# Fitting a minibinder to an acidic, partly hydrophobic site on a DsbA family protein

Exposed hydrophobic side chains invite close packing, but carboxylates are costly to bury without a polar partner. This site on a Streptomyces DsbA family protein mixes the two on a mostly helical surface, and a 64-residue minibinder had to accommodate both. All structures and binding changes here were computed rather than measured, reflecting how a structure prediction model judged each variant's interface.

Target sequence: MSDSTTARPVVLDVWCELQCPDCRSSLDDLRALRERYGDRLELRLRHFPLEKHAYAFAAAQAAEEAAEQGQGWPYTEAVLAHVGRLGREGEAFLVETARELGLDAEEFDTALIDGRHILIVDADQAEGKAIGVTGTPTYVVGGERLDGGKSQEGLRARVEEIVDRLLAEQSSGAA

Starting binder sequence: RDREKMRRGMELWVEYFREKVGAGDPELEAFIRDYEAEVESAAASEANAIMYAFYKAFKERFLQ

This is the structural model for those sequences.
Amino acid sequence: MSDSTTARPVVLDVWCELQCPDCRSSLDDLRALRERYGDRLELRLRHFPLEKHAYAFAAAQAAEEAAEQGQGWPYTEAVLAHVGRLGREGEAFLVETARELGLDAEEFDTALIDGRHILIVDADQAEGKAIGVTGTPTYVVGGERLDGGKSQEGLRARVEEIVDRLLAEQSSGAA
Amino acid sequence: RDREKMRRGMELWVEYFREKVGAGDPELEAFIRDYEAEVESAAASEANAIMYAFYKAFKERFLQ
């Protein structure tokens, strides 16, 4: 891996909700992107809970608490891997998943009761709507919005194309 | 325990509502009384959904 300590990572915003089967389907691509680019790519979870999913809003708050405890993506991936359990078991599944990952489950349980993350999840959803997000997952990178909600064919390749271009621009420098 | 967590969350949201509109507004204070009654009668498993529902109603009624 080249040392690029002066370069900022390319940010990939992933508009997602944790009760969405299509977001579950994107996990292999997100892992591949993370493996390919390492610290040169930052995956940023952006909350877009769909109203039709009873626990999507609670799960978004759970993911935000996990991020605050330093394990946002591992938690998000663990919940999505068992998306059917979320629908059946609700918040109990969210707390159990946190415990299994070694997170502070007491603080996690508190965060799911006291509503501390409601504002940030609502703000993400409002921003997503404002920029044209209508479904999940939706990727935003390099100013491009890429809709993965119905088909993810070619989506990772397009993301890689954009990321490679942005990184190449950094490497050539505007010297 | 769970009641303490619910009450703490309830109080933080009341503070938020008052900050946004101004304490003492009669319509807001009636809204807050309804909110507090709903949270106080709820199970812990219902608290987050109640807070979100009231936040949505708050936005619609007070933040247009």

At the start, the binder's helix 1 placed Lys5 against target Glu106 and Asp109, Met6 on target Ile113, and Trp13 and Tyr16 on the patch formed by target Ile118 and Leu119. Binder Asp2 lay near target Asp109. From helix 3, Asn48 hydrogen-bonded to target Gln61, Met51 met target Asp114, Tyr52 rested on target Phe57, and Tyr55 and Lys59 engaged target Asp122.

## Step 1: K5N, N48H and K59Q

With K5N, N48H and K59Q, the binder was predicted to bind far worse than the starting design. Its Lys5 had formed salt bridges with target Glu106 and Asp109, and Lys59 with target Asp122, while Asn48 had hydrogen-bonded to target Gln61 and the Leu112 backbone. The variant could not be placed reliably. Losing positive charge against an acidic surface was a plausible cause, though no substitution was isolated.

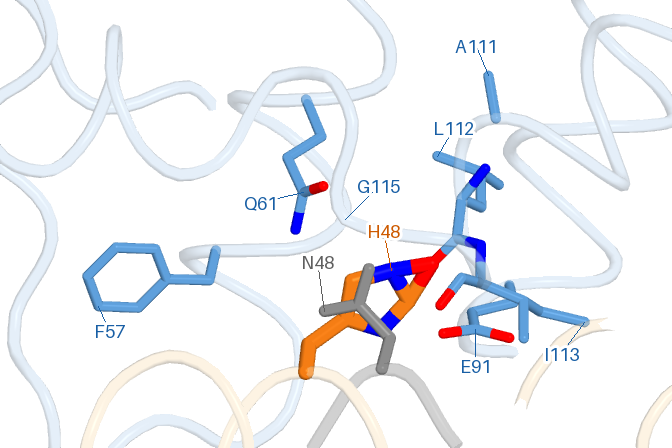
Binder N48H, with the old side chain gray, the new one orange, and target residues including Gln61 and Leu112 blue. Only one of the repeated predictions is pictured each time, with dashes for its possible hydrogen bonds; the discussion ignores those that don't recur across predictions.

## Step 2: K5L and A47L

Computed binding went down sharply with K5L and A47L. Leucine could not reproduce the salt bridges of binder Lys5, and it added bulk in helix 3 where Ala47 had only grazed target Ile113. Lost charge or crowding could have been responsible, but there was no dependable model of the complex to distinguish them.

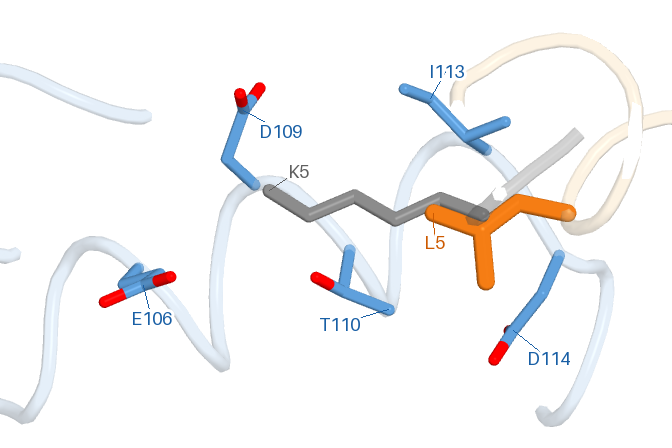
Binder K5L beside target Glu106, Asp109, Thr110 and Ile113.

## Step 3: Y16N and N48Y

The pair Y16N and N48Y was predicted to be strongly deleterious. The first removed the binder ring that had covered target Leu119. The second put a large ring where a compact amide had bonded to target Gln61 and the Leu112 backbone. Either might have disrupted the fit, and the new binding arrangement remained uncertain.

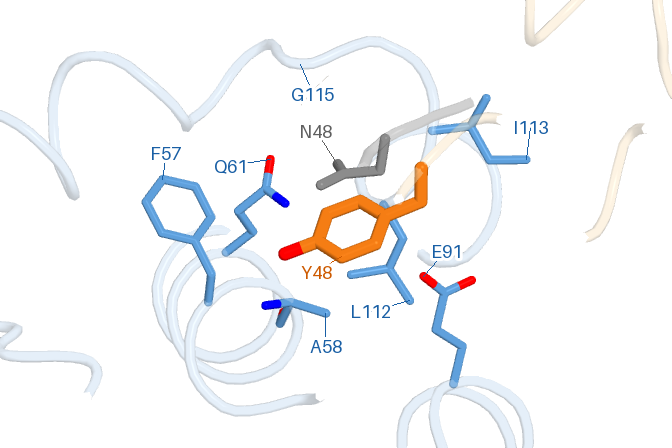
Binder N48Y among target Phe57, Gln61, Glu91 and Leu112.

## Step 4: M6R, A44E and Y52F

A variant carrying M6R, A44E and Y52F scored below the starting design. Binder Arg6 hardly reached target Ile113, where methionine had packed, and Glu44 lost alanine's faint contact with the same residue. Binder Phe52 kept target Phe57 but let go of Ile118. Thinner hydrophobic packing probably outweighed a new hydrogen bond from binder Lys5 to target Thr110.

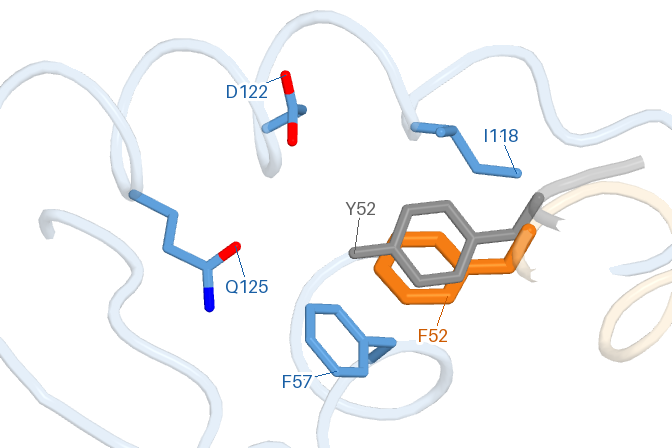
Binder Y52F with target Phe57, Ile118, Asp122 and Gln125.

## Step 5: K5M

On its own, K5M was expected to hurt binding. Methionine still lay against target Thr110 and Ile113, as lysine's hydrocarbon stem had, but the salt bridges to Glu106 and Asp109 were gone. Because the packing survived, the comparison suggested that the charged tip mattered. The starting binder remained the best design so far.

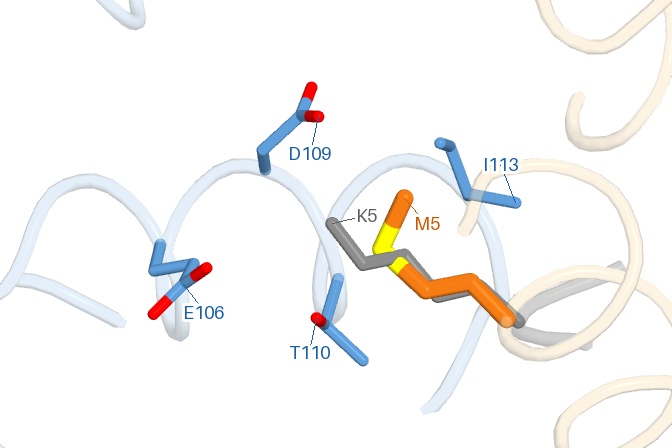
Binder K5M facing target Glu106, Asp109, Thr110 and Ile113.

## Step 6: L12M

The substitution L12M was predicted to be beneficial and was carried forward. In binder helix 1, Leu12 had made no lasting contact with the target, whereas Met12 packed against target Arg116. Methionine is longer and more flexible than leucine, which may have let it reach this loop residue and extend the interface.

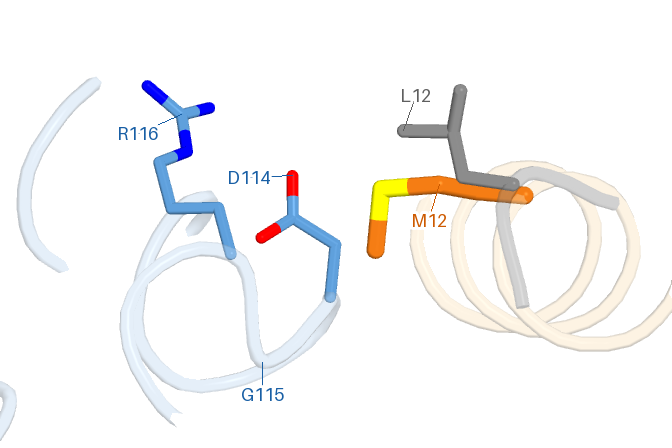
Binder L12M near target Asp114, Gly115 and Arg116.

## Step 7: M12H

With M12H, computed binding went down relative to the best design so far. Histidine did not maintain the contact with target Arg116. Like leucine, it lacks methionine's slender, flexible chain, so reach and shape offered an explanation for all three residues. The binder kept Met12.

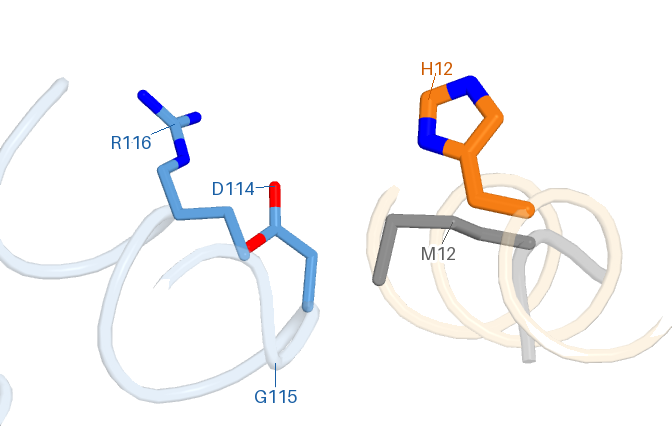
Binder M12H near target Asp114, Gly115 and Arg116.

## Step 8: R1Y, K5R and M51Y

Together, R1Y, K5R and M51Y scored far below the best design so far. At the binder's N terminus, Tyr1 lost arginine's salt bridge to target Glu106. Binder Arg5 kept its pairing with target Asp109 and hydrogen-bonded to Thr110, but it too gave up Glu106. Binder Tyr51 met target Asp114 as methionine had. Leaving Glu106 without these partners was a likely cost, although the bulkier Tyr51 could have contributed.

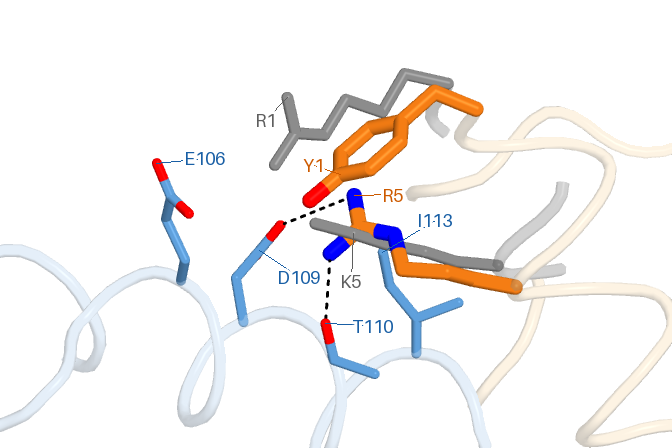
Binder K5R and R1Y with target Glu106, Asp109, Thr110 and Ile113.

## Step 9: A44V, Y52Q and Y55Q

The helix 3 substitutions A44V, Y52Q and Y55Q were expected to hurt greatly. Binder Tyr52 had covered target Phe57 and Ile118, Tyr55 had lain on target Leu119 and hydrogen-bonded to Asp122, and Ala44 had skimmed target Ile113. No trustworthy placement emerged for the variant. Glutamine can form hydrogen bonds but has no broad aromatic face, so lost packing may have been the problem.

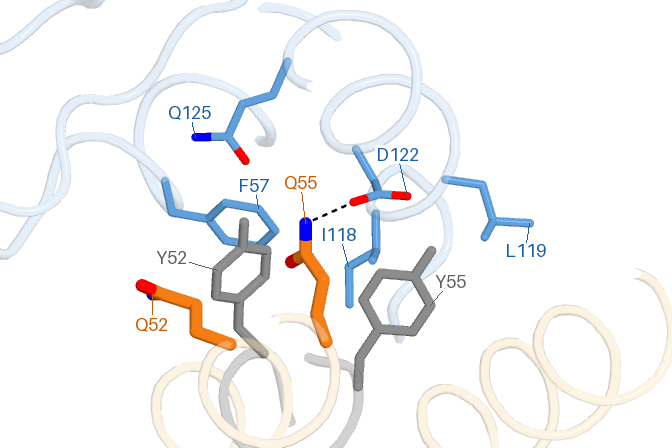
Binder Y52Q and Y55Q opposite target Phe57, Ile118, Leu119 and Asp122.

## Step 10: D2R and K56F

With D2R and K56F, the binder was predicted to bind better. Its Asp2 had held a negative charge close to target Asp109, whereas Arg2 formed a salt bridge there and leaned on target Ile113. In helix 3, Phe56 reached target Phe57, where Lys56 had made no stable contact. Binder Ala47 also settled onto target Ile113.

Turning repulsion into attraction and adding aromatic packing were both plausible gains, but their shares could not be separated. Both substitutions joined L12M in the best design so far.

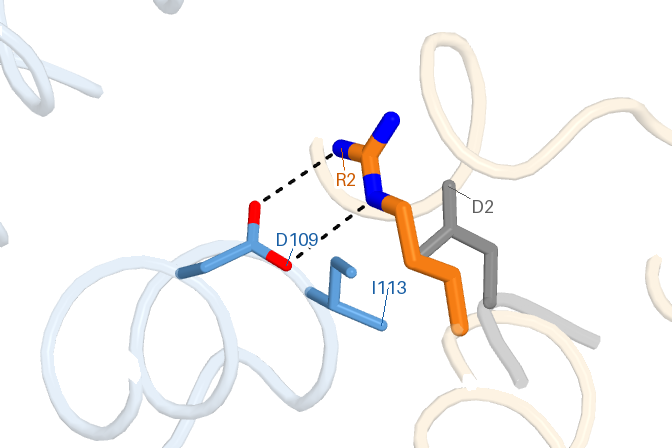
Binder D2R beside target Asp109 and Ile113.

## Step 11: R8A and A47G

Computed binding went down with R8A and A47G. Binder position 8, in helix 1, had no persistent target contact before or after. Gly47 lacked the methyl group that had rested on target Ile113, and glycine also tends to destabilize helices. That made A47G the likelier cause, even though binder Asn48 gained packing against target Leu112.

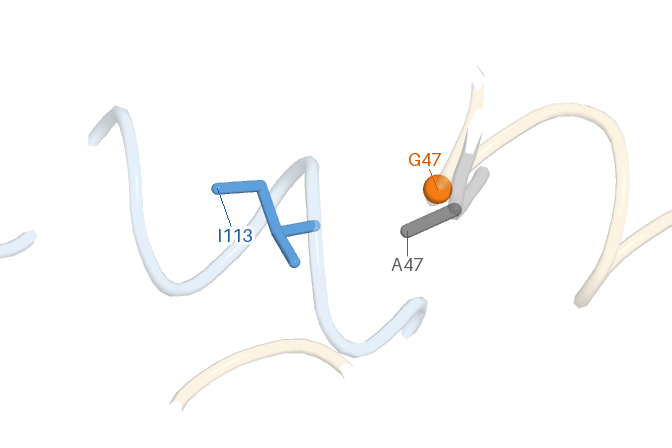
Binder A47G next to target Ile113.

## Step 12: A43P, E46Q and A47G

The combination of A43P, E46Q and A47G was predicted to be deleterious. Binder positions 43, in a loop, and 46, in helix 3, stayed out of regular contact, while Gly47 only brushed target Ile113 and Glu91. Target Glu91 gained a salt bridge with binder Arg2, along with packing and a backbone hydrogen bond from binder Asn48. These additions apparently did not offset the looser packing or altered backbone preferences.

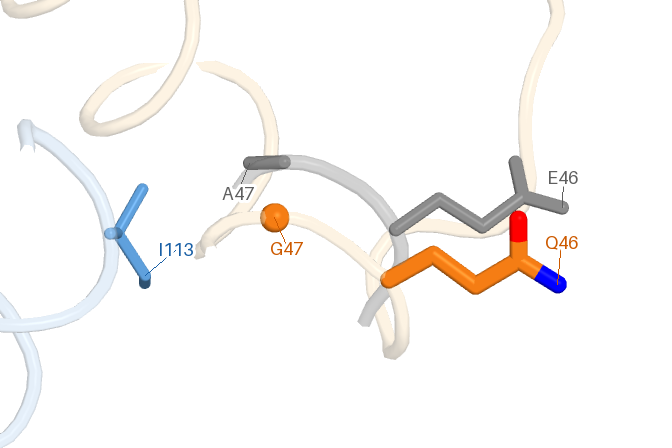
Binder A47G and E46Q with target Ile113.

## Step 13: K5H, A47N and Y55H

After K5H, A47N and Y55H, the binder was predicted to bind far worse. Its position on the target was unresolved, leaving only the old contacts as clues. Histidine is mostly uncharged at neutral pH, a poor replacement for Lys5 beside target Glu106 and Asp109. Asn47 put a polar group where alanine had met target Ile113, and His55 shortened a side chain that had spanned target Ile118, Leu119 and Asp122.

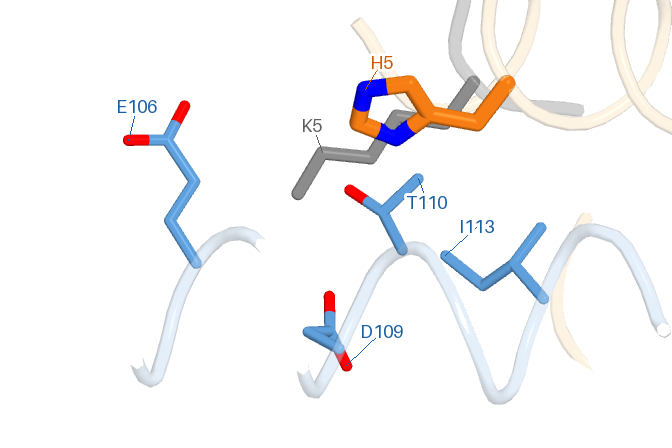
Binder K5H facing target Glu106, Asp109, Thr110 and Ile113.

## Step 14: R8A

Alone, R8A was predicted to be neutral, and it was not retained. Neither arginine nor alanine at this binder position engaged the target consistently. This pointed to A47G as the source of the loss in step 11.

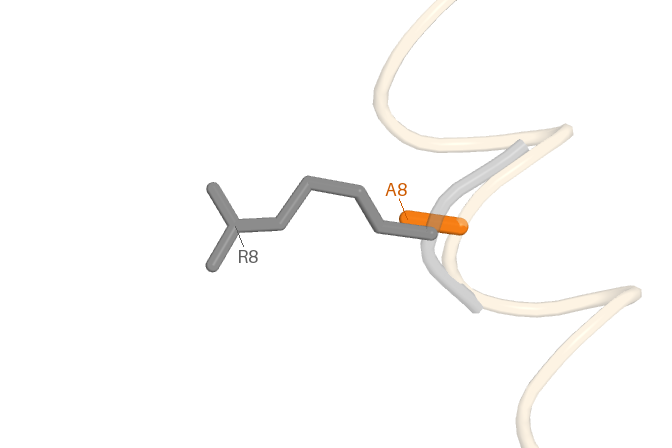
Binder R8A, with no target residue near enough to be drawn.

## Step 15: M6F and A47G

The variant with M6F and A47G scored below the best design so far. Binder Phe6 packed against target Ile113 as methionine had, but Gly47 lost its hold on that residue. Binder Asn48 again picked up packing with target Leu112. The result fitted a cost for glycine, although this pair could not exclude an effect of phenylalanine.

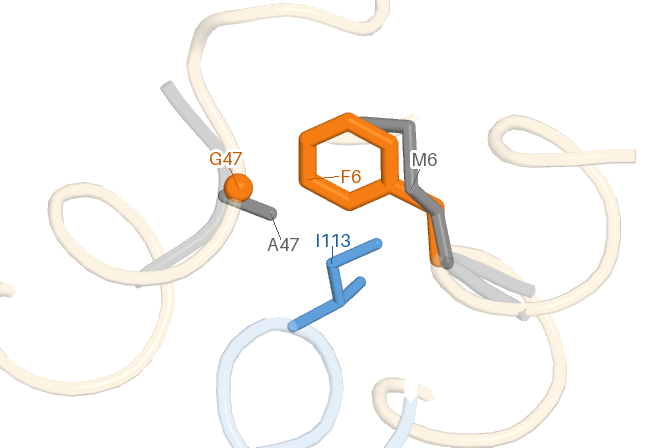
Binder M6F and A47G around target Ile113.

## Step 16: L28A, A44P and Y52A

Computed binding went up with L28A, A44P and Y52A, and all three were carried forward. Binder position 28, in helix 2, still had no regular target contact, Pro44 grazed target Ile113 as alanine had, and Ala52 kept tyrosine's contact with target Phe57.

These contacts did not explain the gain. Proline may have suited the beginning of helix 3, or a smaller residue 52 may have left room for binder Phe56 one turn away, but neither idea was tested separately.

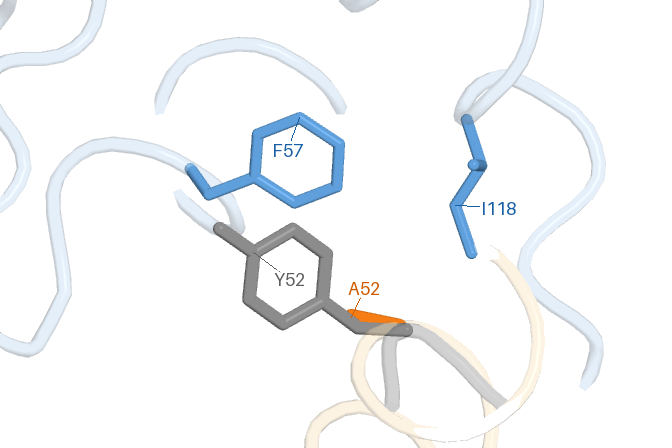
Binder Y52A with target Phe57 and Ile118.

## Step 17: Y55L and F56H

Introducing Y55L and F56H was expected to hurt severely. Binder Leu55 retained target Leu119 but lost tyrosine's packing against Ile118 and Asp122, as well as the hydrogen bond to Asp122. Binder Phe56 had lain against target Phe57 and Asp122, while His56 held neither. The two original rings therefore appeared important, at least as a pair.

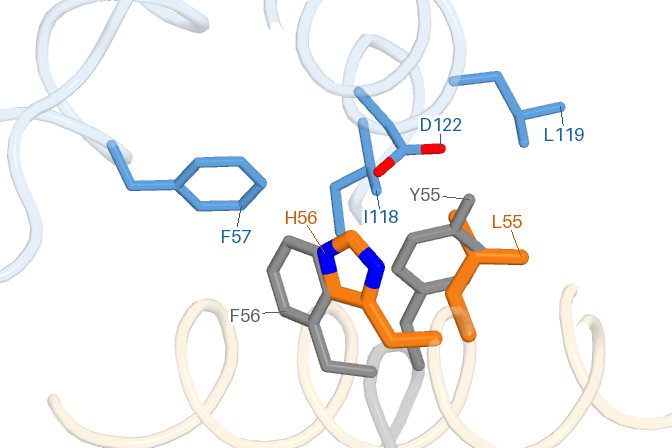
Binder Y55L and F56H opposite target Phe57, Ile118, Leu119 and Asp122.

## Step 18: M6F

By itself, M6F left computed binding about the same, so Met6 stayed. Binder Phe6 touched target Ile113 only lightly, while binder Met51 gained contact with target Asp114. Position 6 thus seemed to tolerate another hydrophobic residue, which again implicated A47G in step 15.

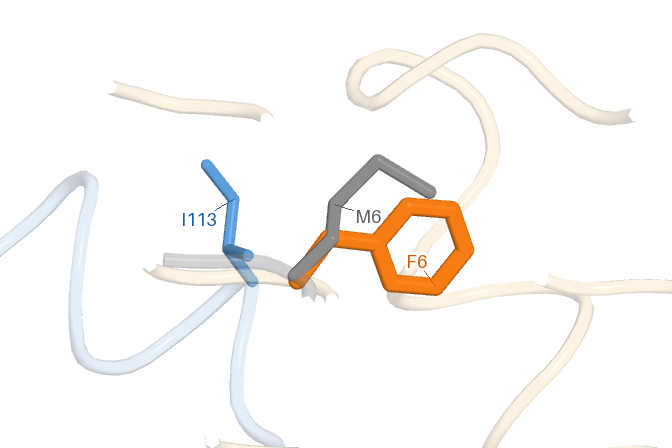
Binder M6F next to target Ile113.

## The resulting design

The best design overall came from step 16 and carried D2R, L12M, L28A, A44P, Y52A and K56F. It was predicted to bind far better than the start, and its interface was modelled with confidence.

Final binder sequence: RRREKMRRGMEMWVEYFREKVGAGDPEAEAFIRDYEAEVESAAPSEANAIMAAFYFAFKERFLQ

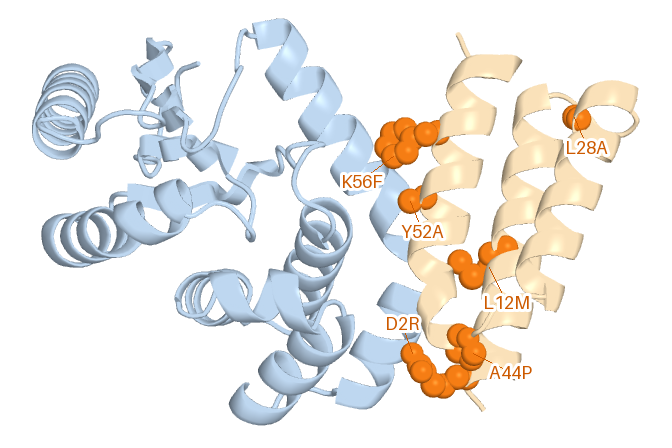
The whole final complex, with the target pale blue, the binder pale orange, and side chains that differ from the start as orange spheres.

## What this target wants from a binder

The predictions favored positive charges facing the target's acids: binder Arg2 at Asp109, Lys5 at Glu106 and Asp109, and Lys59 at Asp122. Of these, only Lys5 was tested alone. Around target Ile113, they favored hydrophobic packing from binder Met6 and Ala47, with the Asn48 amide bonding to target Gln61 and the Leu112 backbone nearby.

Aromatic side chains carried much of the remaining modelled interface. Binder Trp13, which was never varied, covered target Ile118 and Leu119, and Tyr16 also met Leu119. Binder Tyr55 combined packing on that patch with a hydrogen bond to target Asp122, while Phe56 and a small Ala52 met target Phe57. Methionine was preferred at binder position 12, although its contact with target Arg116 was not among those of the final model.

The predictions argued against removing the charge at binder position 5, leaving target Glu106 unpaired, or placing glycine at binder position 47. On the evidence of combined substitutions, they also disfavored rings in place of binder Asn48 and smaller or more polar replacements for Tyr55 and Phe56.